The starting design is a nanobody that lies along a strand of its target, an SRPBCC family protein from Actinomycetes. All structures and binding effects described here are computed, and none has been measured.

Target sequence: MDQHVVVRLAVTVDAPIERVWERVTSPAGINDELAPILSMGMPRDYRDATVATVPVGVPLGKAWLRLGGIVPVDYDDLMIVELDPPHGFHERSTMLAARTWEHRRRLARIGETKTHVTDELTIEPRLPVPARVPRMIVTSLFKHRHRRLAAHFAAAENGRVT

Starting nanobody: QVQLQESGGGLVQPGGSLRLSCAASGLTFSSYNMGWFRQAPGKEREFVAMIHRSGEYSDYADSVKGRFTISRDNGKNTVYLQMDSLKPEDTAVYYCAAPKNPDYYDYYSDDWDSWGQGTQVTVSS

Predicted complex (target, then binder):
Amino acid sequence: MDQHVVVRLAVTVDAPIERVWERVTSPAGINDELAPILSMGMPRDYRDATVATVPVGVPLGKAWLRLGGIVPVDYDDLMIVELDPPHGFHERSTMLAARTWEHRRRLARIGETKTHVTDELTIEPRLPVPARVPRMIVTSLFKHRHRRLAAHFAAAENGRVT
Amino acid sequence: QVQLQESGGGLVQPGGSLRLSCAASGLTFSSYNMGWFRQAPGKEREFVAMIHRSGEYSDYADSVKGRFTISRDNGKNTVYLQMDSLKPEDTAVYYCAAPKNPDYYDYYSDDWDSWGQGTQVTVSS
Repeated sequence: MDQHVVVRLAVTVDAPIERVWERVTSPAGINDELAPILSMGMPRDYRDATVATVPVGVPLGKAWLRLGGIVPVDYDDLMIVELDPPHGFHERSTMLAARTWEHRRRLARIGETKTHVTDELTIEPRLPVPARVPRMIVTSLFKHRHRRLAAHFAAAENGRVT
Repeated sequence: QVQLQESGGGLVQPGGSLRLSCAASGLTFSSYNMGWFRQAPGKEREFVAMIHRSGEYSDYADSVKGRFTISRDNGKNTVYLQMDSLKPEDTAVYYCAAPKNPDYYDYYSDDWDSWGQGTQVTVSS
């Protein structure tokens, strides 16, 4: 049975691509997308780095995924295999729950004030579960992340909140 | 009251071309992202292409990149799919769709709530 699952989804946000790029590659921005349910730290040796500043093609170590900011529930054994500022990055990682976790995030300009953000996830679970299960979990997670990201830039535009 | 009507399907030999059209009514067309999905017999409906409401961004399934081109004409309330270098694997019913939320959607049809009835494309020698 094929355990390989692909999830793809997209959102348009109200900010220029350079501002979105800075946000989506920063630990603070990534954690805002995951909040309030989940958080993720950078690997130990890269605590002061961003996705845009880590070495490409190098295993970076475990980024622990925590529920409620406290309980570790998984890790992302992180590697960035491609970096194309400000247009995207490709992560290829392993997790406790997954033999393979690949994440491609792509950004495209929409005029001068908006950015289209596409996420593609490729997952190979370690356990033989129906493909629908990891698809539903990852889709729900990234729908949440997209709502948070869009809300962040909508609030900044309307109220000039930083 | 949203209605989407596909046309332009048919039988074509491998390597050939077809142009699909989707006429939209009952909506403010320029406010909607538009997409094409397809469904082969016995398979789930799969994403083919989308075009942003601005016309400035489009995206494609990997299996059709470089061969298919999505476009829109807001003056005619119509979205098009130009299909070149067609393969037998492209045989399917092609559906035009519009998402409910203009700011986000997934590629597995859950956020697409307006659908046409489909047009058959058959690629066979």

Numbering is sequential along each chain. In the binder's CDR3 loop, Asp103, Tyr105 and Tyr107 form backbone-to-backbone hydrogen bonds with target Thr12, Ala10 and Arg8, respectively. In CDR2, His52, Glu56 and Tyr57 meet a neighbouring patch around target Ile110 and His116. Binder Asp62 and Asp111 add salt bridges to target Arg8 and Lys143. This design is the first baseline.

The first candidate changes aspartate 103 to isoleucine and is predicted to be neutral. Both residues bond to target Thr12 through the backbone, which may explain why losing the charge matters little here. The change is set aside.

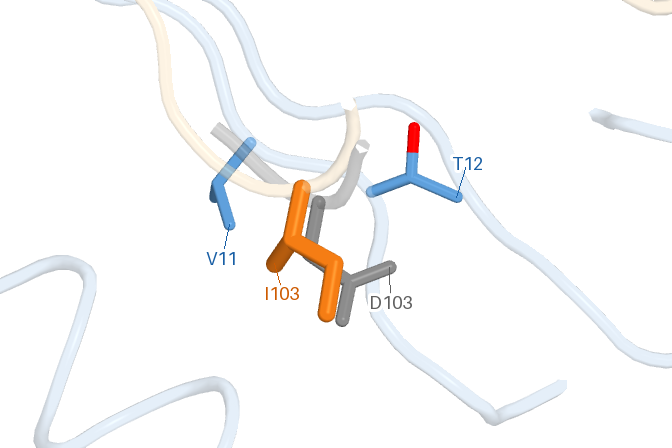
Aspartate 103 to isoleucine beside target Val11 and Thr12, with the old side chain gray, the new one orange and the target blue. Here and below, any dashes link polar atoms that lie close in one sampled model; the text follows the consensus of the predictions, so the two can differ.

Changing tyrosine 105 to valine and aspartate 106 to glutamine is also predicted to be neutral, leaving the baseline in place. Val105 keeps the backbone bond but loses the ring's contacts with target Ala10 and His116, while Gln106 gains packing and a hydrogen bond with target Lys143. Loss and gain may cancel.

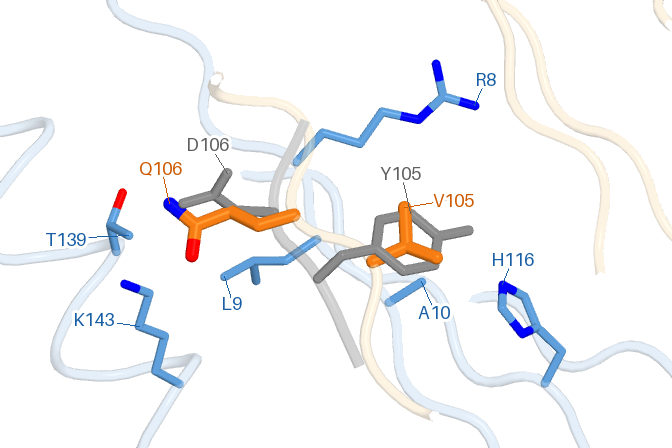
Tyrosine 105 to valine and aspartate 106 to glutamine, with target Ala10, His116 and Lys143.

Together, threonine 28 to proline, serine 58 to threonine and tyrosine 104 to phenylalanine are predicted to be beneficial, and all enter the baseline. Positions 28 and 58 make no lasting target contact before or after. Where Tyr104 rested against target Val11 alone, Phe104 also reaches helix residues His146, Arg147 and Ala150. Better burial of the ring is a plausible cause, although no change is tested separately.

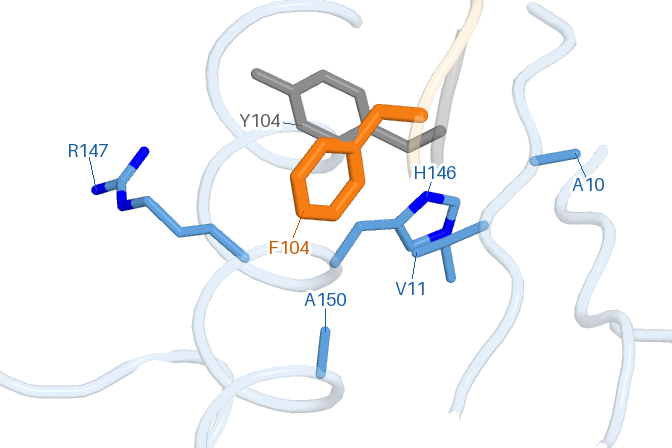
Tyrosine 104 to phenylalanine among target Val11, His146, Arg147 and Ala150.

A candidate combining arginine 53 to glutamine, tyrosine 57 to phenylalanine and aspartate 106 to valine is predicted to be deleterious and is dropped. Gln53 gives up a glancing contact with target Thr12. Phe57 and Val106 preserve their packing but lose, respectively, a hydrogen bond to target Thr118 and a salt bridge that this baseline makes with target Lys143. Either polar loss could contribute.

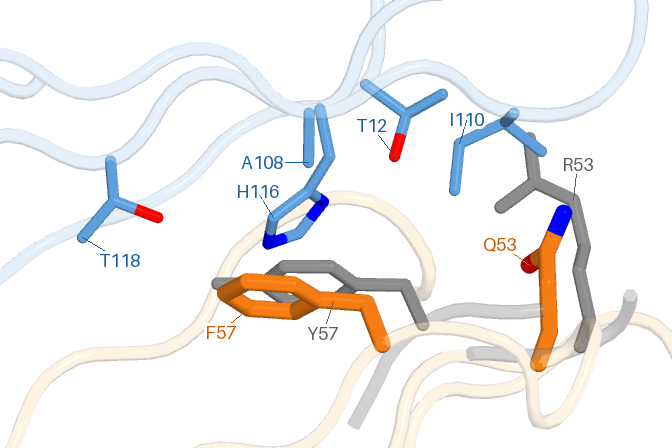
Tyrosine 57 to phenylalanine and arginine 53 to glutamine, near target Thr12, His116 and Thr118.

For serine 54 to tyrosine with phenylalanine 104 to leucine, the predicted effect is deleterious. In the baseline, which stays, Ser54 only grazes target Ile110, while Phe104 lies between strand and helix. The candidate cannot be placed reliably, so crowding at 54 and loss of the flat ring at 104 remain conjectures.

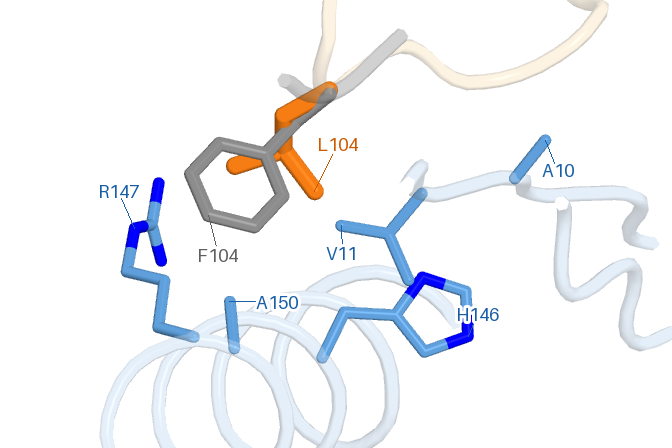
Phenylalanine 104 to leucine, with target Val11, His146 and Arg147.

Changing serine 54 to valine, aspartate 103 to asparagine and tyrosine 105 to arginine is predicted to be strongly deleterious, and none is kept. Arginine puts a flexible cation where a ring covered target Ala10 and His116. That may be a poor match, but no dependable structure emerges to show it.

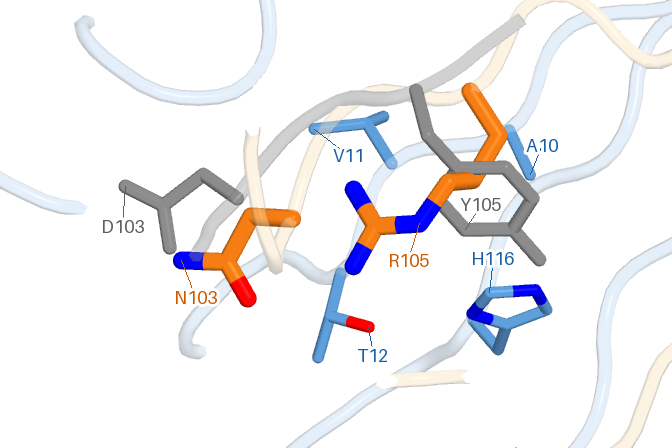
Tyrosine 105 to arginine and aspartate 103 to asparagine, beside target Ala10, Thr12 and His116.

Tyrosine 57 to tryptophan, paired with tyrosine 107 to threonine, is predicted to be strongly deleterious and is discarded. Tyr57 had touched target Ala108, His116 and Thr118, and Tyr107 had lain against target Arg8 and Leu9. The new binding geometry is uncertain, perhaps because both gripping loops are disturbed at once.

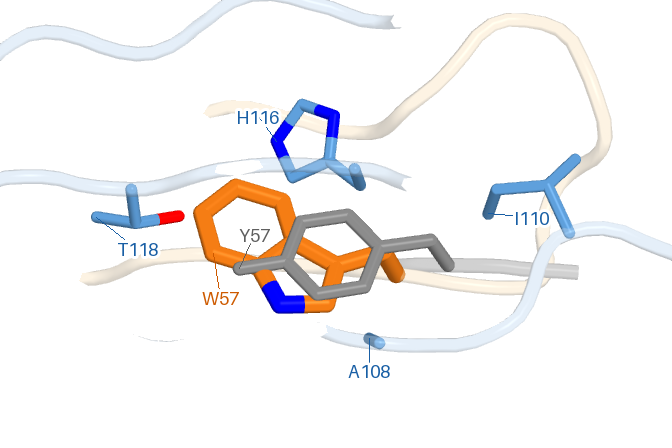
Tyrosine 57 to tryptophan, with target Ala108, His116 and Thr118.

Aspartate 103 to isoleucine, now made on the baseline carrying Phe104, is predicted to be strongly deleterious and is not adopted. The backbone pairing with target Thr12 gives way to an unsettled pose. The contacts do not explain why a previously neutral change costs so much here.

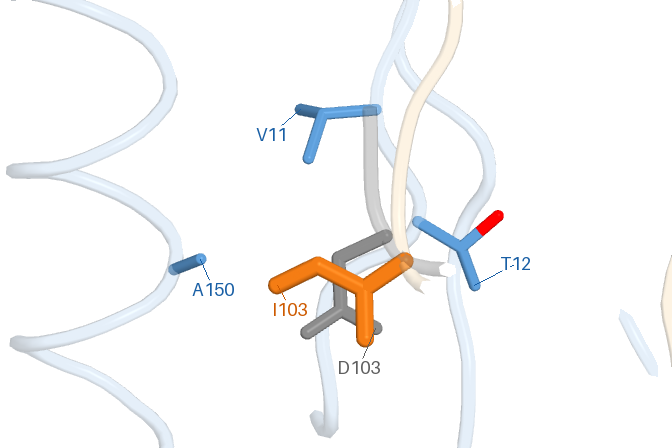
Aspartate 103 to isoleucine near target Val11, Thr12 and Ala150.

The change of tyrosine 108 to serine is predicted to be beneficial and joins the baseline. Tyr108 lay against target Val6, Val7 and Arg135 and hydrogen-bonded to the Val6 backbone, whereas serine holds no persistent contact. Elsewhere, binder Tyr60 gains a backbone hydrogen bond to target Arg8, and Tyr105 stops packing against target His116. Removing the bulky ring may let the nanobody settle more comfortably.

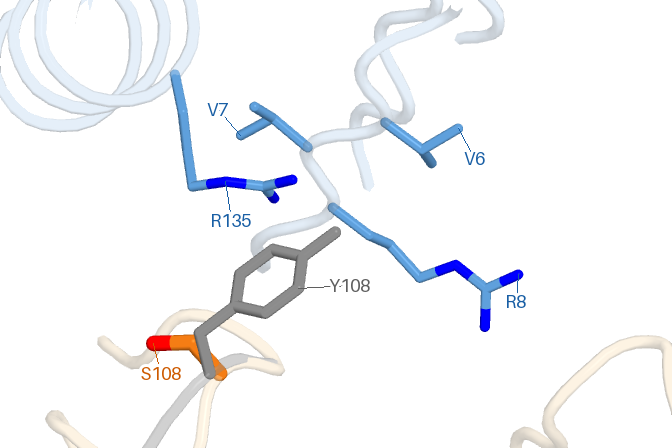
Tyrosine 108 to serine, with target Val6, Val7, Arg8 and Arg135.

In CDR1, asparagine 33 to aspartate is predicted to be beneficial and is carried forward. Asparagine had no stable contact, and aspartate merely brushes target His116. Binder His52, Glu56 and Tyr57, however, gain packing against target His116, Ile110 and Thr118, respectively, suggesting an indirect benefit through CDR2. In exchange, Tyr57 and Asp103 lose their hydrogen bonds to the target, and Phe104 leaves target His146.

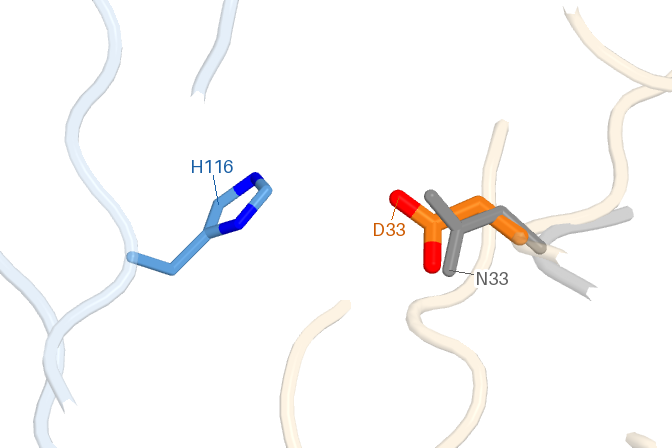
Asparagine 33 to aspartate beside target His116.

Aspartate 103 to isoleucine with phenylalanine 104 to tyrosine is predicted to be beneficial, giving a new baseline. Ile103 restores the backbone bond to target Thr12 where aspartate only skimmed the strand. Tyr104 keeps the contacts with target Val11 and Arg147 and recovers His146. Neither change can take sole credit, and the value of Ile103 appears to depend on its surroundings.

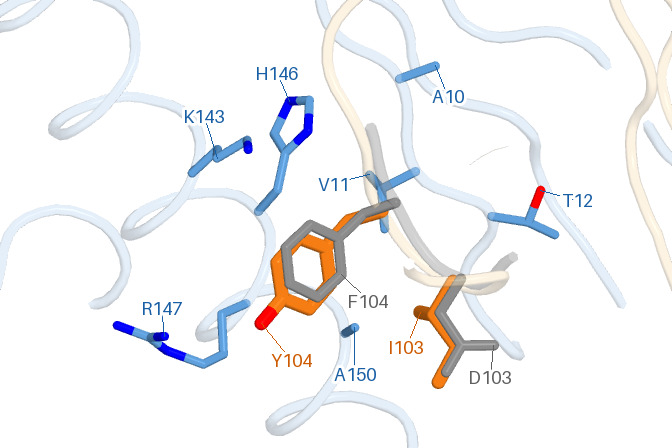
Phenylalanine 104 to tyrosine and aspartate 103 to isoleucine, with target Val11, Thr12, His146 and Arg147.

Changing histidine 52 to phenylalanine is predicted to be deleterious, so histidine stays. Phenylalanine sits against target Thr12 and Ile110, but it loses the contact with target His116 and cannot reproduce the imidazole's hydrogen bond to Thr12. The site seems to prefer a polar ring.

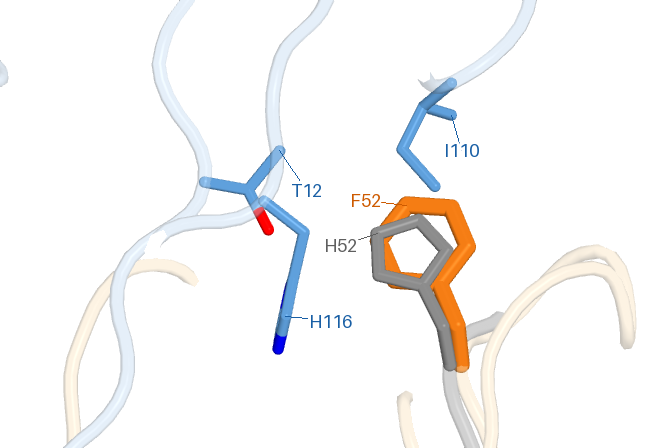
Histidine 52 to phenylalanine among target Thr12, Ile110 and His116.

With tyrosine 105 to isoleucine, the candidate is predicted to be strongly deleterious and is rejected. The backbone bond to target Ala10 survives, but packing there disappears, along with Ile103's bond to target Thr12 and Asp106's contact with target Leu9. The ring may brace this stretch of CDR3. Valine was tolerated earlier, though in another background and alongside Gln106.

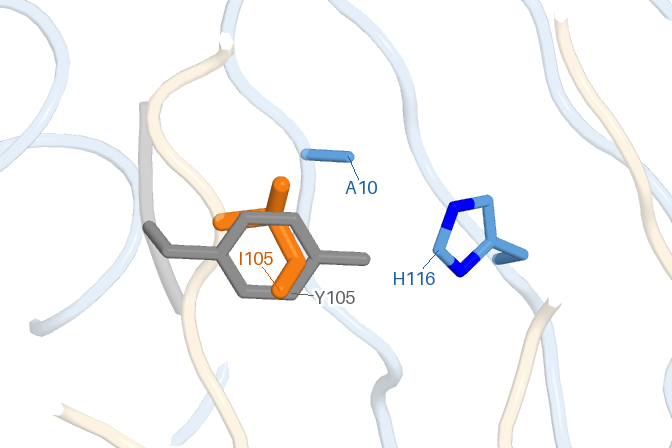
Tyrosine 105 to isoleucine, with target Ala10 and His116.

Tyrosine 104 to arginine and tyrosine 107 to alanine are jointly predicted to be strongly deleterious, and the baseline stands. They remove one ring from target Val11, His146 and Arg147 and another from target Arg8. Lost aromatic packing is a likely cause, but the candidate has no trustworthy pose to inspect.

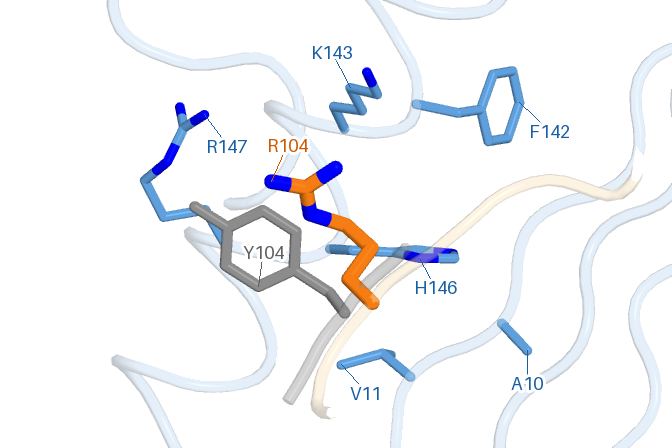
Tyrosine 104 to arginine near target Val11, Lys143, His146 and Arg147.

On its own, tyrosine 107 to arginine is predicted to be strongly deleterious and is not retained. Arg107 still touches target Arg8, but the backbone bond is gone and two positive charges now sit together. Repulsion may shift the binder, since His52, Glu56 and Tyr57 each lose packing too.

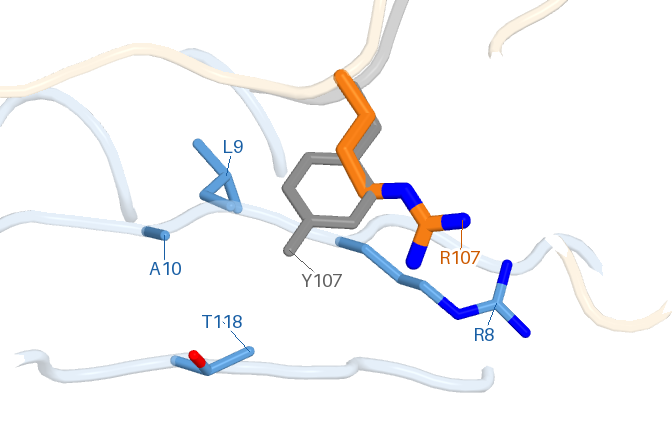
Tyrosine 107 to arginine beside target Arg8, Leu9 and Ala10.

Shortening isoleucine 103 to valine is predicted to be neutral, and isoleucine remains. Valine loses the backbone bond to target Thr12 and only lightly touches the strand and target Ala150. This end of the pairing appears forgiving here.

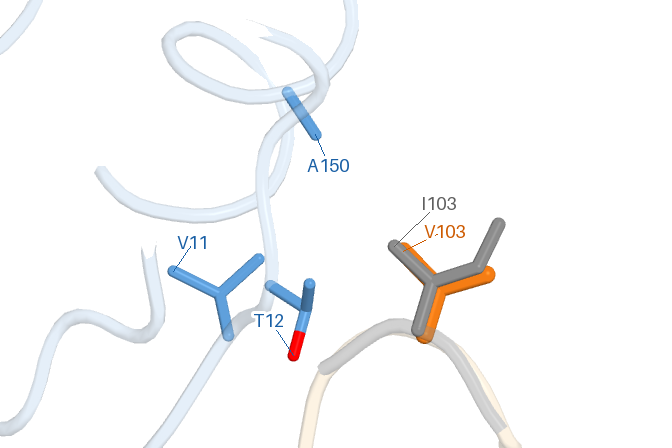
Isoleucine 103 to valine, with target Val11, Thr12 and Ala150.

Tyrosine 107 to tryptophan is predicted to be strongly deleterious and is left out. Tryptophan keeps both the backbone bond and the packing with target Arg8, and spreads onto Leu9 and Ala10. Yet Arg8 loses its salt bridge with binder Asp59 and its hydrogen bond with binder Tyr60, while Tyr57 loses packing against target Thr118. The larger ring probably gains its contacts at its neighbours' expense.

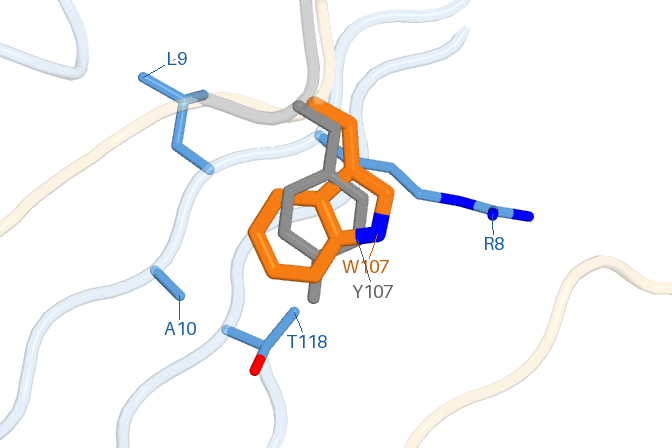
Tyrosine 107 to tryptophan, with target Arg8, Leu9, Ala10 and Thr118.

The best design overall carries Pro28, Asp33, Thr58, Ile103 and Ser108, with position 104 back at its original tyrosine. Its interface is confidently modelled, and it is predicted to be far better than the starting design.

Final nanobody: QVQLQESGGGLVQPGGSLRLSCAASGLPFSSYDMGWFRQAPGKEREFVAMIHRSGEYTDYADSVKGRFTISRDNGKNTVYLQMDSLKPEDTAVYYCAAPKNPIYYDYSSDDWDSWGQGTQVTVSS

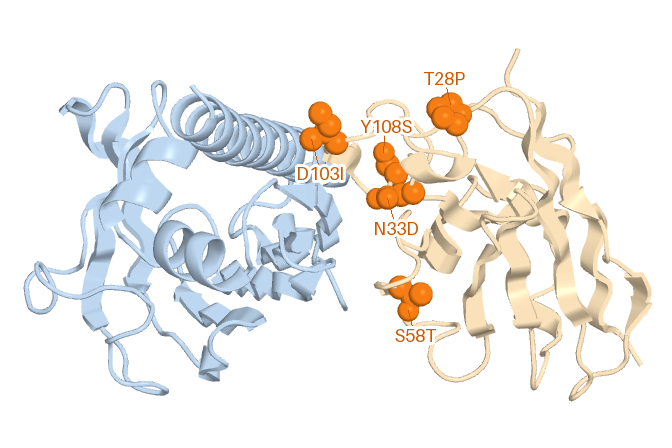
The final complex, with the target pale blue, the binder pale orange and side chains that differ from the start as orange spheres.

Against this target, the predictions favor a CDR3 whose backbone pairs with the strand from Arg8 to Thr12. They support an aromatic ring at binder position 104, between target Val11 and the helix, and tyrosines at 105 and 107. Position 108 does better with a small serine, while 103 accepts isoleucine or valine in designs carrying Tyr104.

Around this core, the favored design uses the polar rings of His52 and Tyr57 to cover target Thr12, His116 and Thr118, apparently helped by Asp33. Its acidic residues meet the target's positive charges, Asp59 at Arg8 and both Asp106 and Asp111 at Lys143. The predictions argue against a positive charge or an oversized ring at 107, isoleucine at 105 and a nonpolar ring at 52, and they caution against extra packing that displaces the polar contacts around target Arg8.